Mutations in a nanobody directed at an Actinomycetes carrier domain-containing protein

The target is a carrier domain-containing protein from Actinomycetes: MSSDVTHTPVGAVTGGIAGEVTLADVLDVVGTILGIEDRVGTFDAATPLFGTLPELDSLAVLELLTALEDRFGITVEDDEVTGGLLETAGTLHEFVRARTR

The starting binder is a nanobody, numbered sequentially along its chain rather than by an antibody scheme: EVQLVESGGGLVKPGGSLRLSCAASGFTFSDYNMAWFRQAPGKEREFVSAITRVGSTFYADSVKGRFTISRDNAKNSLYLQMNSLRAEDTAVYYCAAHSKSRVRFIRSLAQDYWGQGTLVTVSS

Predicted starting complex, target first:
Amino acid sequence: MSSDVTHTPVGAVTGGIAGEVTLADVLDVVGTILGIEDRVGTFDAATPLFGTLPELDSLAVLELLTALEDRFGITVEDDEVTGGLLETAGTLHEFVRARTR
Amino acid sequence: EVQLVESGGGLVKPGGSLRLSCAASGFTFSDYNMAWFRQAPGKEREFVSAITRVGSTFYADSVKGRFTISRDNAKNSLYLQMNSLRAEDTAVYYCAAHSKSRVRFIRSLAQDYWGQGTLVTVSS
Repeated sequence: MSSDVTHTPVGAVTGGIAGEVTLADVLDVVGTILGIEDRVGTFDAATPLFGTLPELDSLAVLELLTALEDRFGITVEDDEVTGGLLETAGTLHEFVRARTR
Repeated sequence: EVQLVESGGGLVKPGGSLRLSCAASGFTFSDYNMAWFRQAPGKEREFVSAITRVGSTFYADSVKGRFTISRDNAKNSLYLQMNSLRAEDTAVYYCAAHSKSRVRFIRSLAQDYWGQGTLVTVSS
């Protein structure tokens, strides 16, 4: 009864549905593009990205977003490139997931 | 007729500054992403900086911290403030515009329009 003491609590929902993009899938791209593969395993949804992660400068943002387009078959528009999109690993994950159905 | 006309190039000593301007006409400036590229003798044209139609900016690593891109939609103008200039910044600088919306096109050489270029020479 790992997390059920407080009722239908936050139900423990694990993993994605078959074919659904996970946080780990997105972080694999982040690690590859930024050259920090050894560090992304410690990241979670709350981990700050843009403005905090020194490897993620403005050109790296373009490279990362282009890699996400190619890896997950999504389209990223230039007017969607805002601080909110890359605020945390979680916000980036939700952005990608919302576009991959 | 679309025109992009660069100005402000010249000869400057290392450590000096220049401000480039690009006057645009013949299209709705505020709908376009704008960029600066440069081409040194014997080299391929390379990305310098871009500013999107919503104001997001991007810089090549070689110029980050030294160059500042800006735009004034009311004046249909694009600018590049270049500080701490080095000999390797010597090139013809080109203004470019594209209306494509995907991020992959921001630094692409597949621009819709190009200016004629303005020569910047950094020499002691």

All structures and binding effects here are model predictions, and experiments might show otherwise.

The N33->E, V103->L, R104->Y mutant is predicted to bind the target far worse than the starting design, which remains the incumbent. It cannot be placed reliably on the target, so only the old contacts offer an explanation. Binder N33 hydrogen-bonds to target D78, which a glutamate would probably repel, and tyrosine cannot replace the salt bridges from R104 to target E69 and D70.

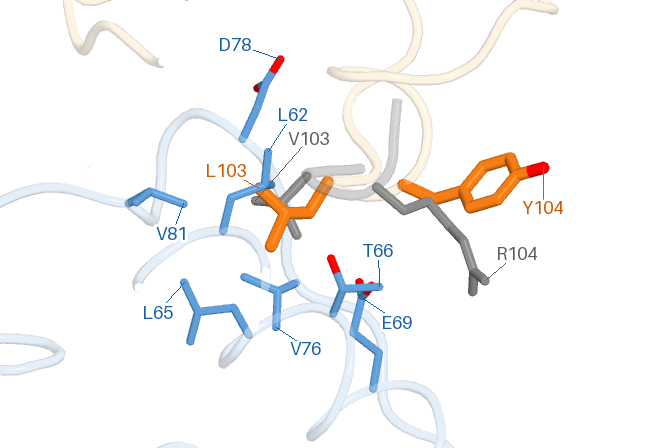
V103->L and R104->Y near target L65, T66, E69 and V76, with old side chains in gray, new ones in orange and target residues in blue. Only one of the repeated predictions is pictured each time, with dashes for its possible hydrogen bonds; a bond that most other predictions lack is treated as absent in the text.

Mutant F58->L, R104->Y, R107->V behaves in the model as a severely compromised binder, with no dependable binding geometry. In the incumbent, the two arginines pair with target E63, E69 and D70, while F58 rests against target S58, L62 and V81. Removing two positive charges from this acidic face while shrinking a hydrophobic contact plausibly leaves too little support.

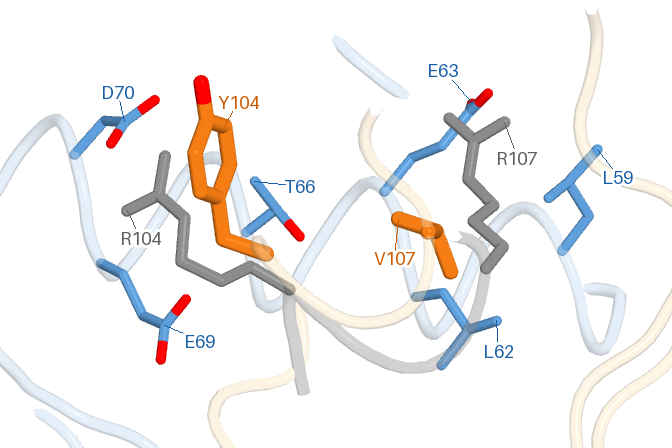
R104->Y and R107->V beside target L59, L62, E63, T66, E69 and D70.

For the R53->K, V54->L, S101->I, V103->E mutant, the computed affinity declines steeply, and the complex is left undefined. Binder V103 normally lies against target L65 and V76, an unfavorable setting for a carboxylate. Isoleucine also lacks the hydroxyl through which S101 bonds to target E77, although no single mutation can be assigned the loss.

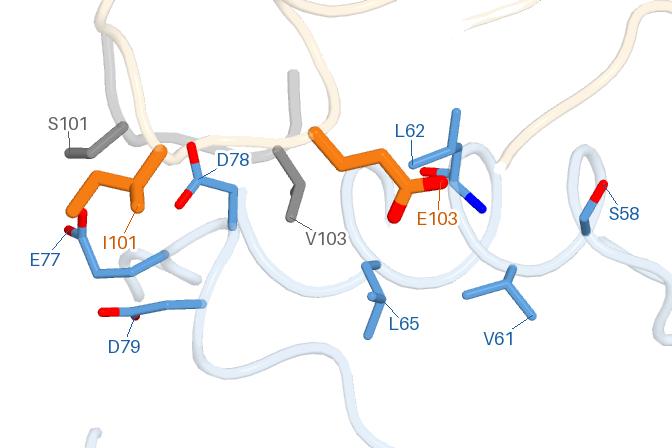
V103->E and S101->I, superposed on the incumbent's pose, with target L62, L65, E77 and D78.

When S101->T and R102->V enter the binder, predicted affinity for the target falls. T101 preserves the hydrogen bonds to target E77 and the D78 backbone. V102 still touches target T75 but gives up the salt bridge to E69, and binder S56 loses its hydrogen bond to the target V81 backbone. These polar losses may outweigh the threonine's added packing on D78.

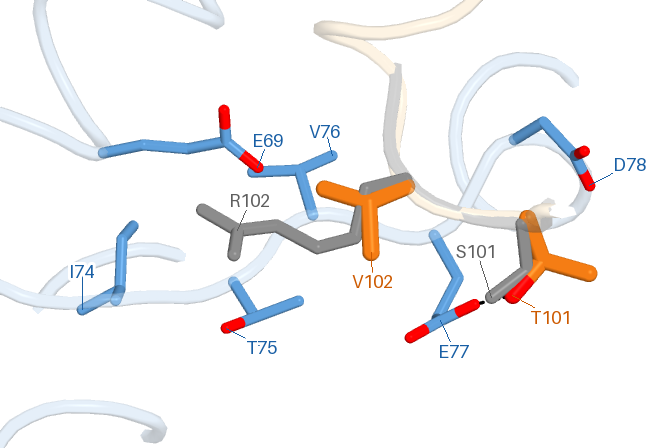
R102->V and S101->T alongside target E69, T75, E77 and D78.

With S56->H and R102->F, the modelled binder appears to hold the target less tightly. H56 lies against target T82 instead of bonding to V81, and F102 contacts target T75 and E77 without bridging to E69. The same two polar interactions disappear as in the preceding mutant, and the new rings apparently do not compensate.

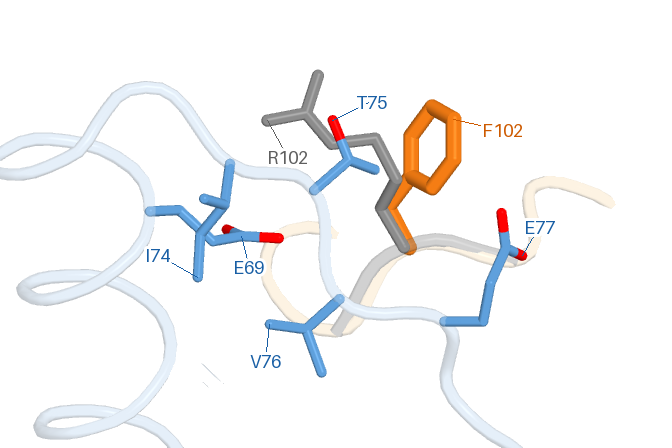
R102->F near target E69, T75 and E77.

The expected effect of R102->Q and I106->Y on affinity is strongly detrimental, and no trustworthy pose emerges. In the incumbent, I106 fits against target L62 and D78, where a tyrosine may be too bulky. Glutamine at binder position 102 also removes the charge that pairs with target E69.

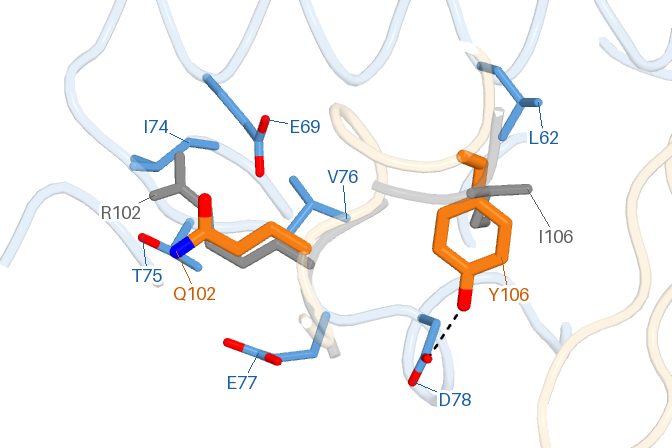
R102->Q and I106->Y with target L62, E69, T75 and D78.

The N33->G, R53->L, S101->D mutant is predicted to bind much worse, and its position on the target is uncertain. Binder N33 and R53 both engage target D78, through a hydrogen bond and a salt bridge respectively. The mutations remove both partners and introduce an aspartate near target E77, probably turning local attraction into repulsion.

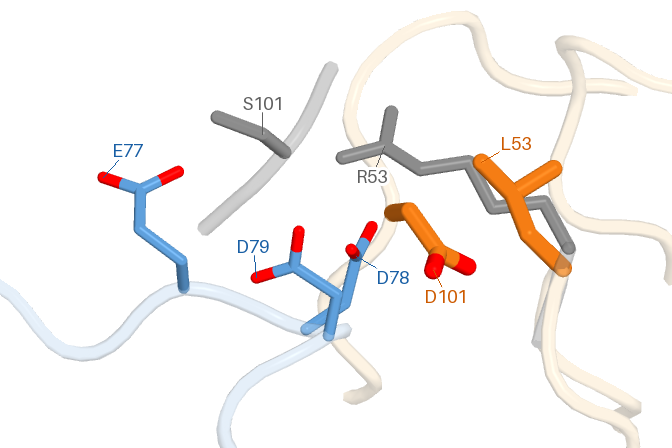
S101->D and R53->L, superposed on the incumbent's pose, beside target E77, D78 and D79.

Mutant T52->W, I106->V behaves as a weaker binder in the prediction. Whereas T52 only grazes target D78, W52 reaches target L62, D78 and V81. The shorter V106 keeps L62 but loses D78, and the bond from binder S56 to target V81 disappears. The tryptophan may disturb its neighbors, but the contacts do not clearly account for the decline.

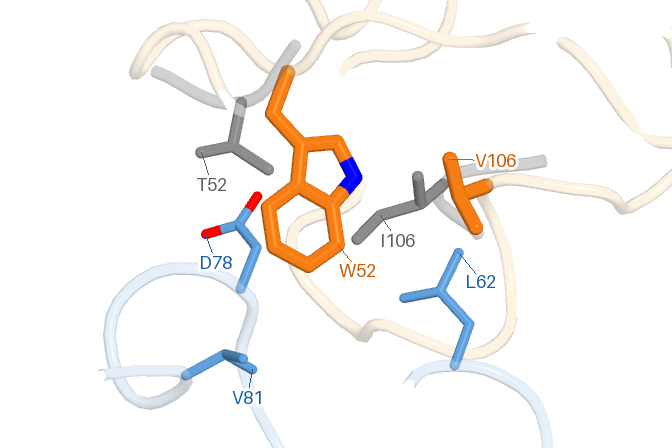
T52->W and I106->V around target L62, D78 and V81.

For the F58->V, S101->V, R107->H mutant, the computed affinity declines. Binder V58 and H107 both contact target L59 and L62, so the hydrophobic patch stays covered. The likelier cost is polar: position 107 loses its salt bridge to target E63, position 101 its hydrogen bond to target E77, and S56 its bond to target V81.

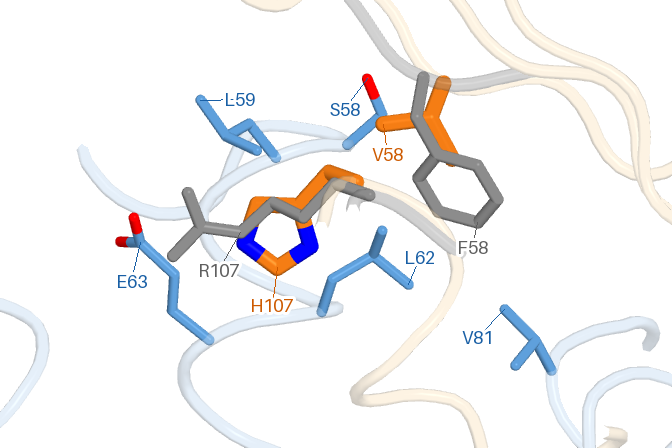
F58->V and R107->H against target S58, L59, L62, E63 and V81.

When S101->R and V103->I are introduced, predicted affinity rises, and this mutant becomes the incumbent. Where serine offered a hydrogen bond to target E77, R101 forms salt bridges along the acidic run of E77, D78 and D79. I103 keeps target V76 and exchanges L65 for L62 and V81, and both positions retain their backbone hydrogen bonds. Charge complementarity is an attractive explanation, although the two mutations are not separated here.

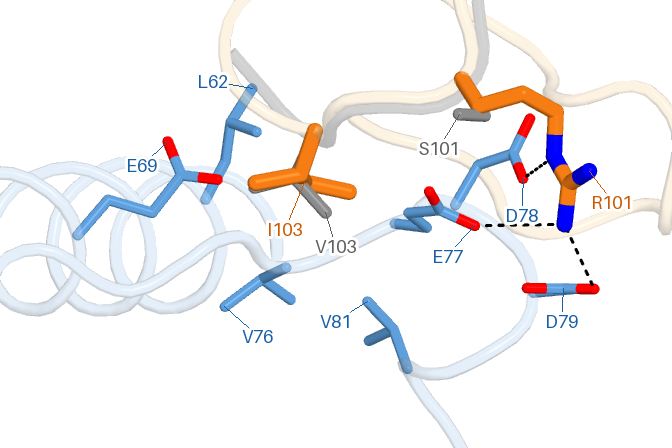
V103->I and S101->R with target L62, V76, E77, D78, D79 and V81.

With R101->N and R102->T, the binder is expected to attach less tightly than the new incumbent. N101 keeps the backbone bond to target D78 but cannot form salt bridges, and T102 loses target E69 and T75. Binder R53 also loses a bridge to target D79, while I103 shifts its packing. Withdrawing two positive charges from so acidic a surface is the probable cause.

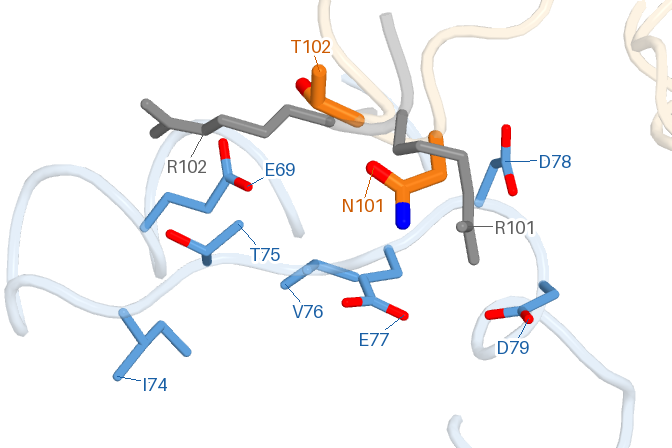
R101->N and R102->T near target E69, T75, E77, D78 and D79.

The predicted effect of I103->H and I106->W is severely detrimental, leaving no well-defined complex. Both isoleucines touch target L62 in the incumbent, and I103 also meets target V76 and V81. A polar ring and a large indole may fit poorly here, perhaps also disturbing the backbone bond between binder position 103 and target V76.

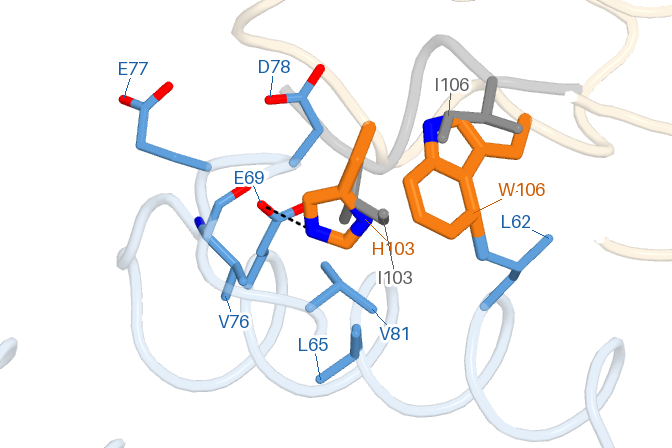
I103->H and I106->W among target L62, L65, V76 and V81.

The R101->S, R102->N, R104->L, R107->K mutant binds far worse according to the model, which finds no reliable placement for it. These four arginines of the binder's CDR3 loop bridge to target E63, E69, D70 and the E77 to D79 stretch. Only the lysine preserves a positive charge, so much of the loop's electrostatic attraction is presumably gone.

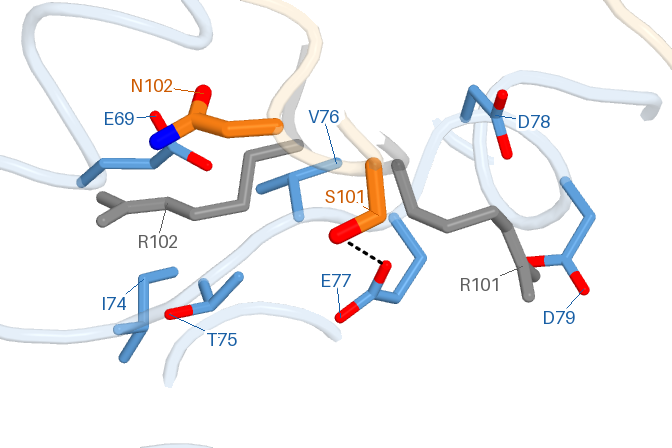
R101->S and R102->N beside target E69, T75, E77, D78 and D79.

Mutant S56->T, F58->W, R104->G is modelled as a greatly weakened binder. Glycine gives up the salt bridges to target E69 and D70 and most of the contact with T66. W58 adds packing on target V61 and V81, and T56 remains marginal. Elsewhere, binder Y59 loses its backbone bond to target S58, and R101 its bridge to target D78. Every replacement of R104 so far accompanies a large decline, which suggests an important role without isolating it.

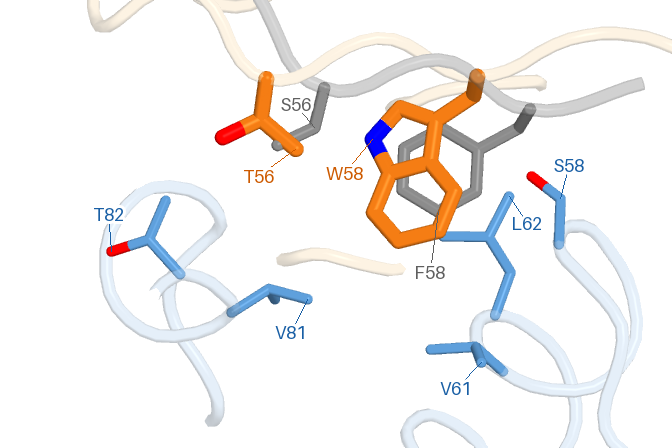
F58->W and S56->T with target S58, V61, L62, V81 and T82.

For the R101->S, R102->S, R107->F mutant, the expected affinity drops. The serines hydrogen-bond to target E77 and E69, and F107 lies across target L59, L62 and E63. All three positions therefore stay in contact, but their salt bridges are gone, as is the one from binder R53 to target D79. The neutral contacts seem insufficient to cover these combined losses.

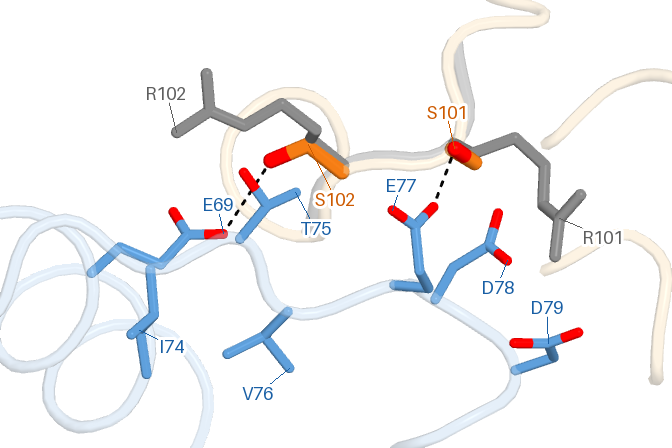
R101->S and R102->S alongside target E69, E77, D78 and D79.

When F58->Y, R102->S and R107->W are placed in the binder, computed affinity rises, and all three pass into a new incumbent. W107 forfeits the salt bridge to target E63 but spreads over L59, L62, E63 and T66, hydrogen-bonding to T66. S102 holds target E69 by a hydrogen bond in place of a salt bridge, and Y58 keeps target L62 while leaving S58. The preceding mutant also carries S102, so the difference between them presumably lies in retaining R101, in the broader ring at 107, in Y58, or in a combination.

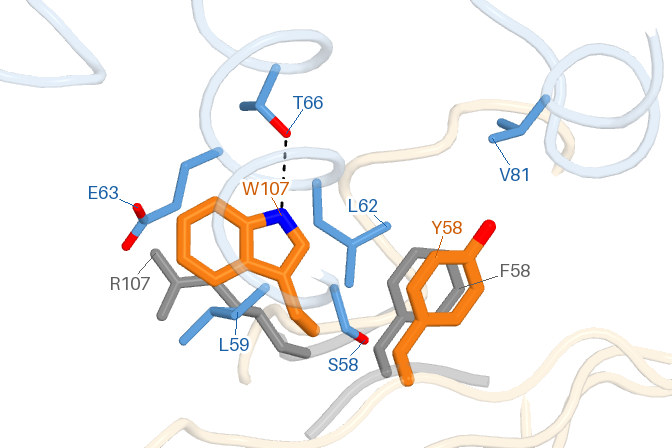
R107->W and F58->Y against target S58, L59, L62, E63 and T66.

With D31->S, T52->I, S56->N and I103->V, the modelled binder appears to grip more tightly still, and it becomes the incumbent. I52 packs against target D78, where threonine made no lasting contact. V103 restores the starting residue, releasing target L62 and V81 but keeping L65, V76 and the backbone bond. N56 only brushes target V81, and S31 has no stable contact, although removing an aspartate could ease repulsion from the acidic target. The contacts do not single out a cause.

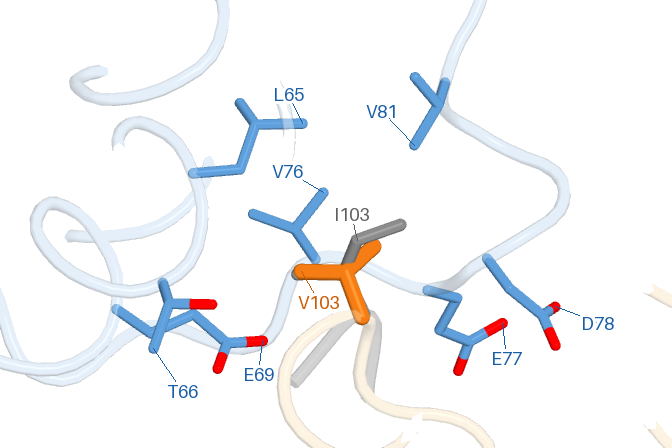
I103->V near target L65, V76 and V81.

The predicted effect of R53->N, T57->Y and W107->Y is strongly detrimental. Y107 reproduces the tryptophan's contacts, including the hydrogen bond to target T66, and binder position 57 scarcely reaches target S58 with either residue. N53, however, loses the salt bridge to target D78, and neighboring I52 loses its packing there too. This points to R53->N as the likeliest cause, though it is not tested alone.

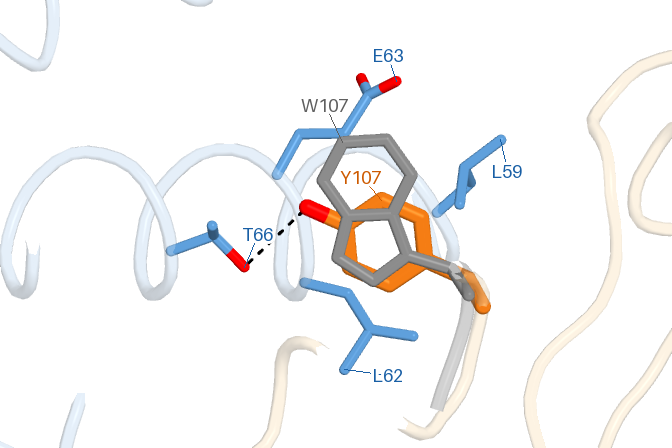
W107->Y beside target L59, L62, E63 and T66.

The best design overall is thus the surviving incumbent, which is predicted to bind far better than the start, through a confidently modelled interface. It carries D31->S, T52->I, S56->N, F58->Y, S101->R, R102->S and R107->W, and its sequence is: EVQLVESGGGLVKPGGSLRLSCAASGFTFSSYNMAWFRQAPGKEREFVSAIIRVGNTYYADSVKGRFTISRDNAKNSLYLQMNSLRAEDTAVYYCAAHSKRSVRFIWSLAQDYWGQGTLVTVSS

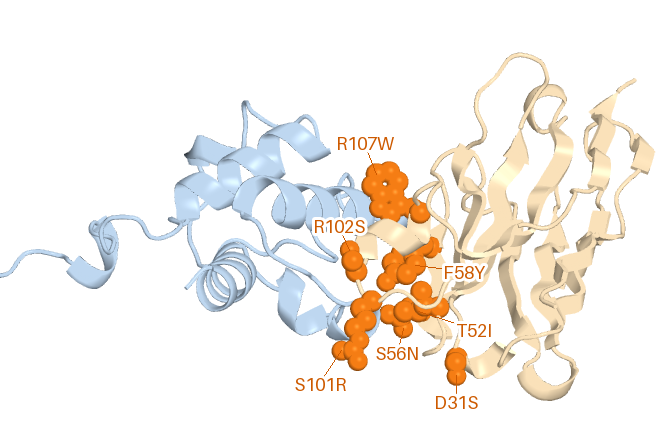
The whole final complex, with the target in pale blue, the binder in pale orange and side chains that differ from the start as orange spheres.

The predictions favor a binder that covers the target's hydrophobic patch of L59, L62, L65 and V76 and meets the surrounding acids with positive charge. Arginines at binder positions 53, 101 and 104 pair with target D78, E77, and E69 and D70 respectively, while binder N33 adds a hydrogen bond to D78. Backbone bonds from positions 101 and 103 align CDR3 with target D78 and V76. The hydrophobic center appears to suit valine or isoleucine at binder position 103, isoleucine at 106, and phenylalanine or tyrosine at 58. Not every salt bridge is required, since serine at 102 and tryptophan at 107 are favored together with Y58 when the other three arginines remain.

The predictions disfavor acidic residues at binder positions 33, 101 and 103, bulky rings at 103 and 106, replacement of R53 or R104, and loss of R101 along with other CDR3 arginines. Larger side chains offer no assured gain, as tryptophan at 52 or 58 adds contacts in mutants that nonetheless fare worse. Because every mutant combines several mutations, these preferences are inferences, and they are firmest where the same pattern recurs.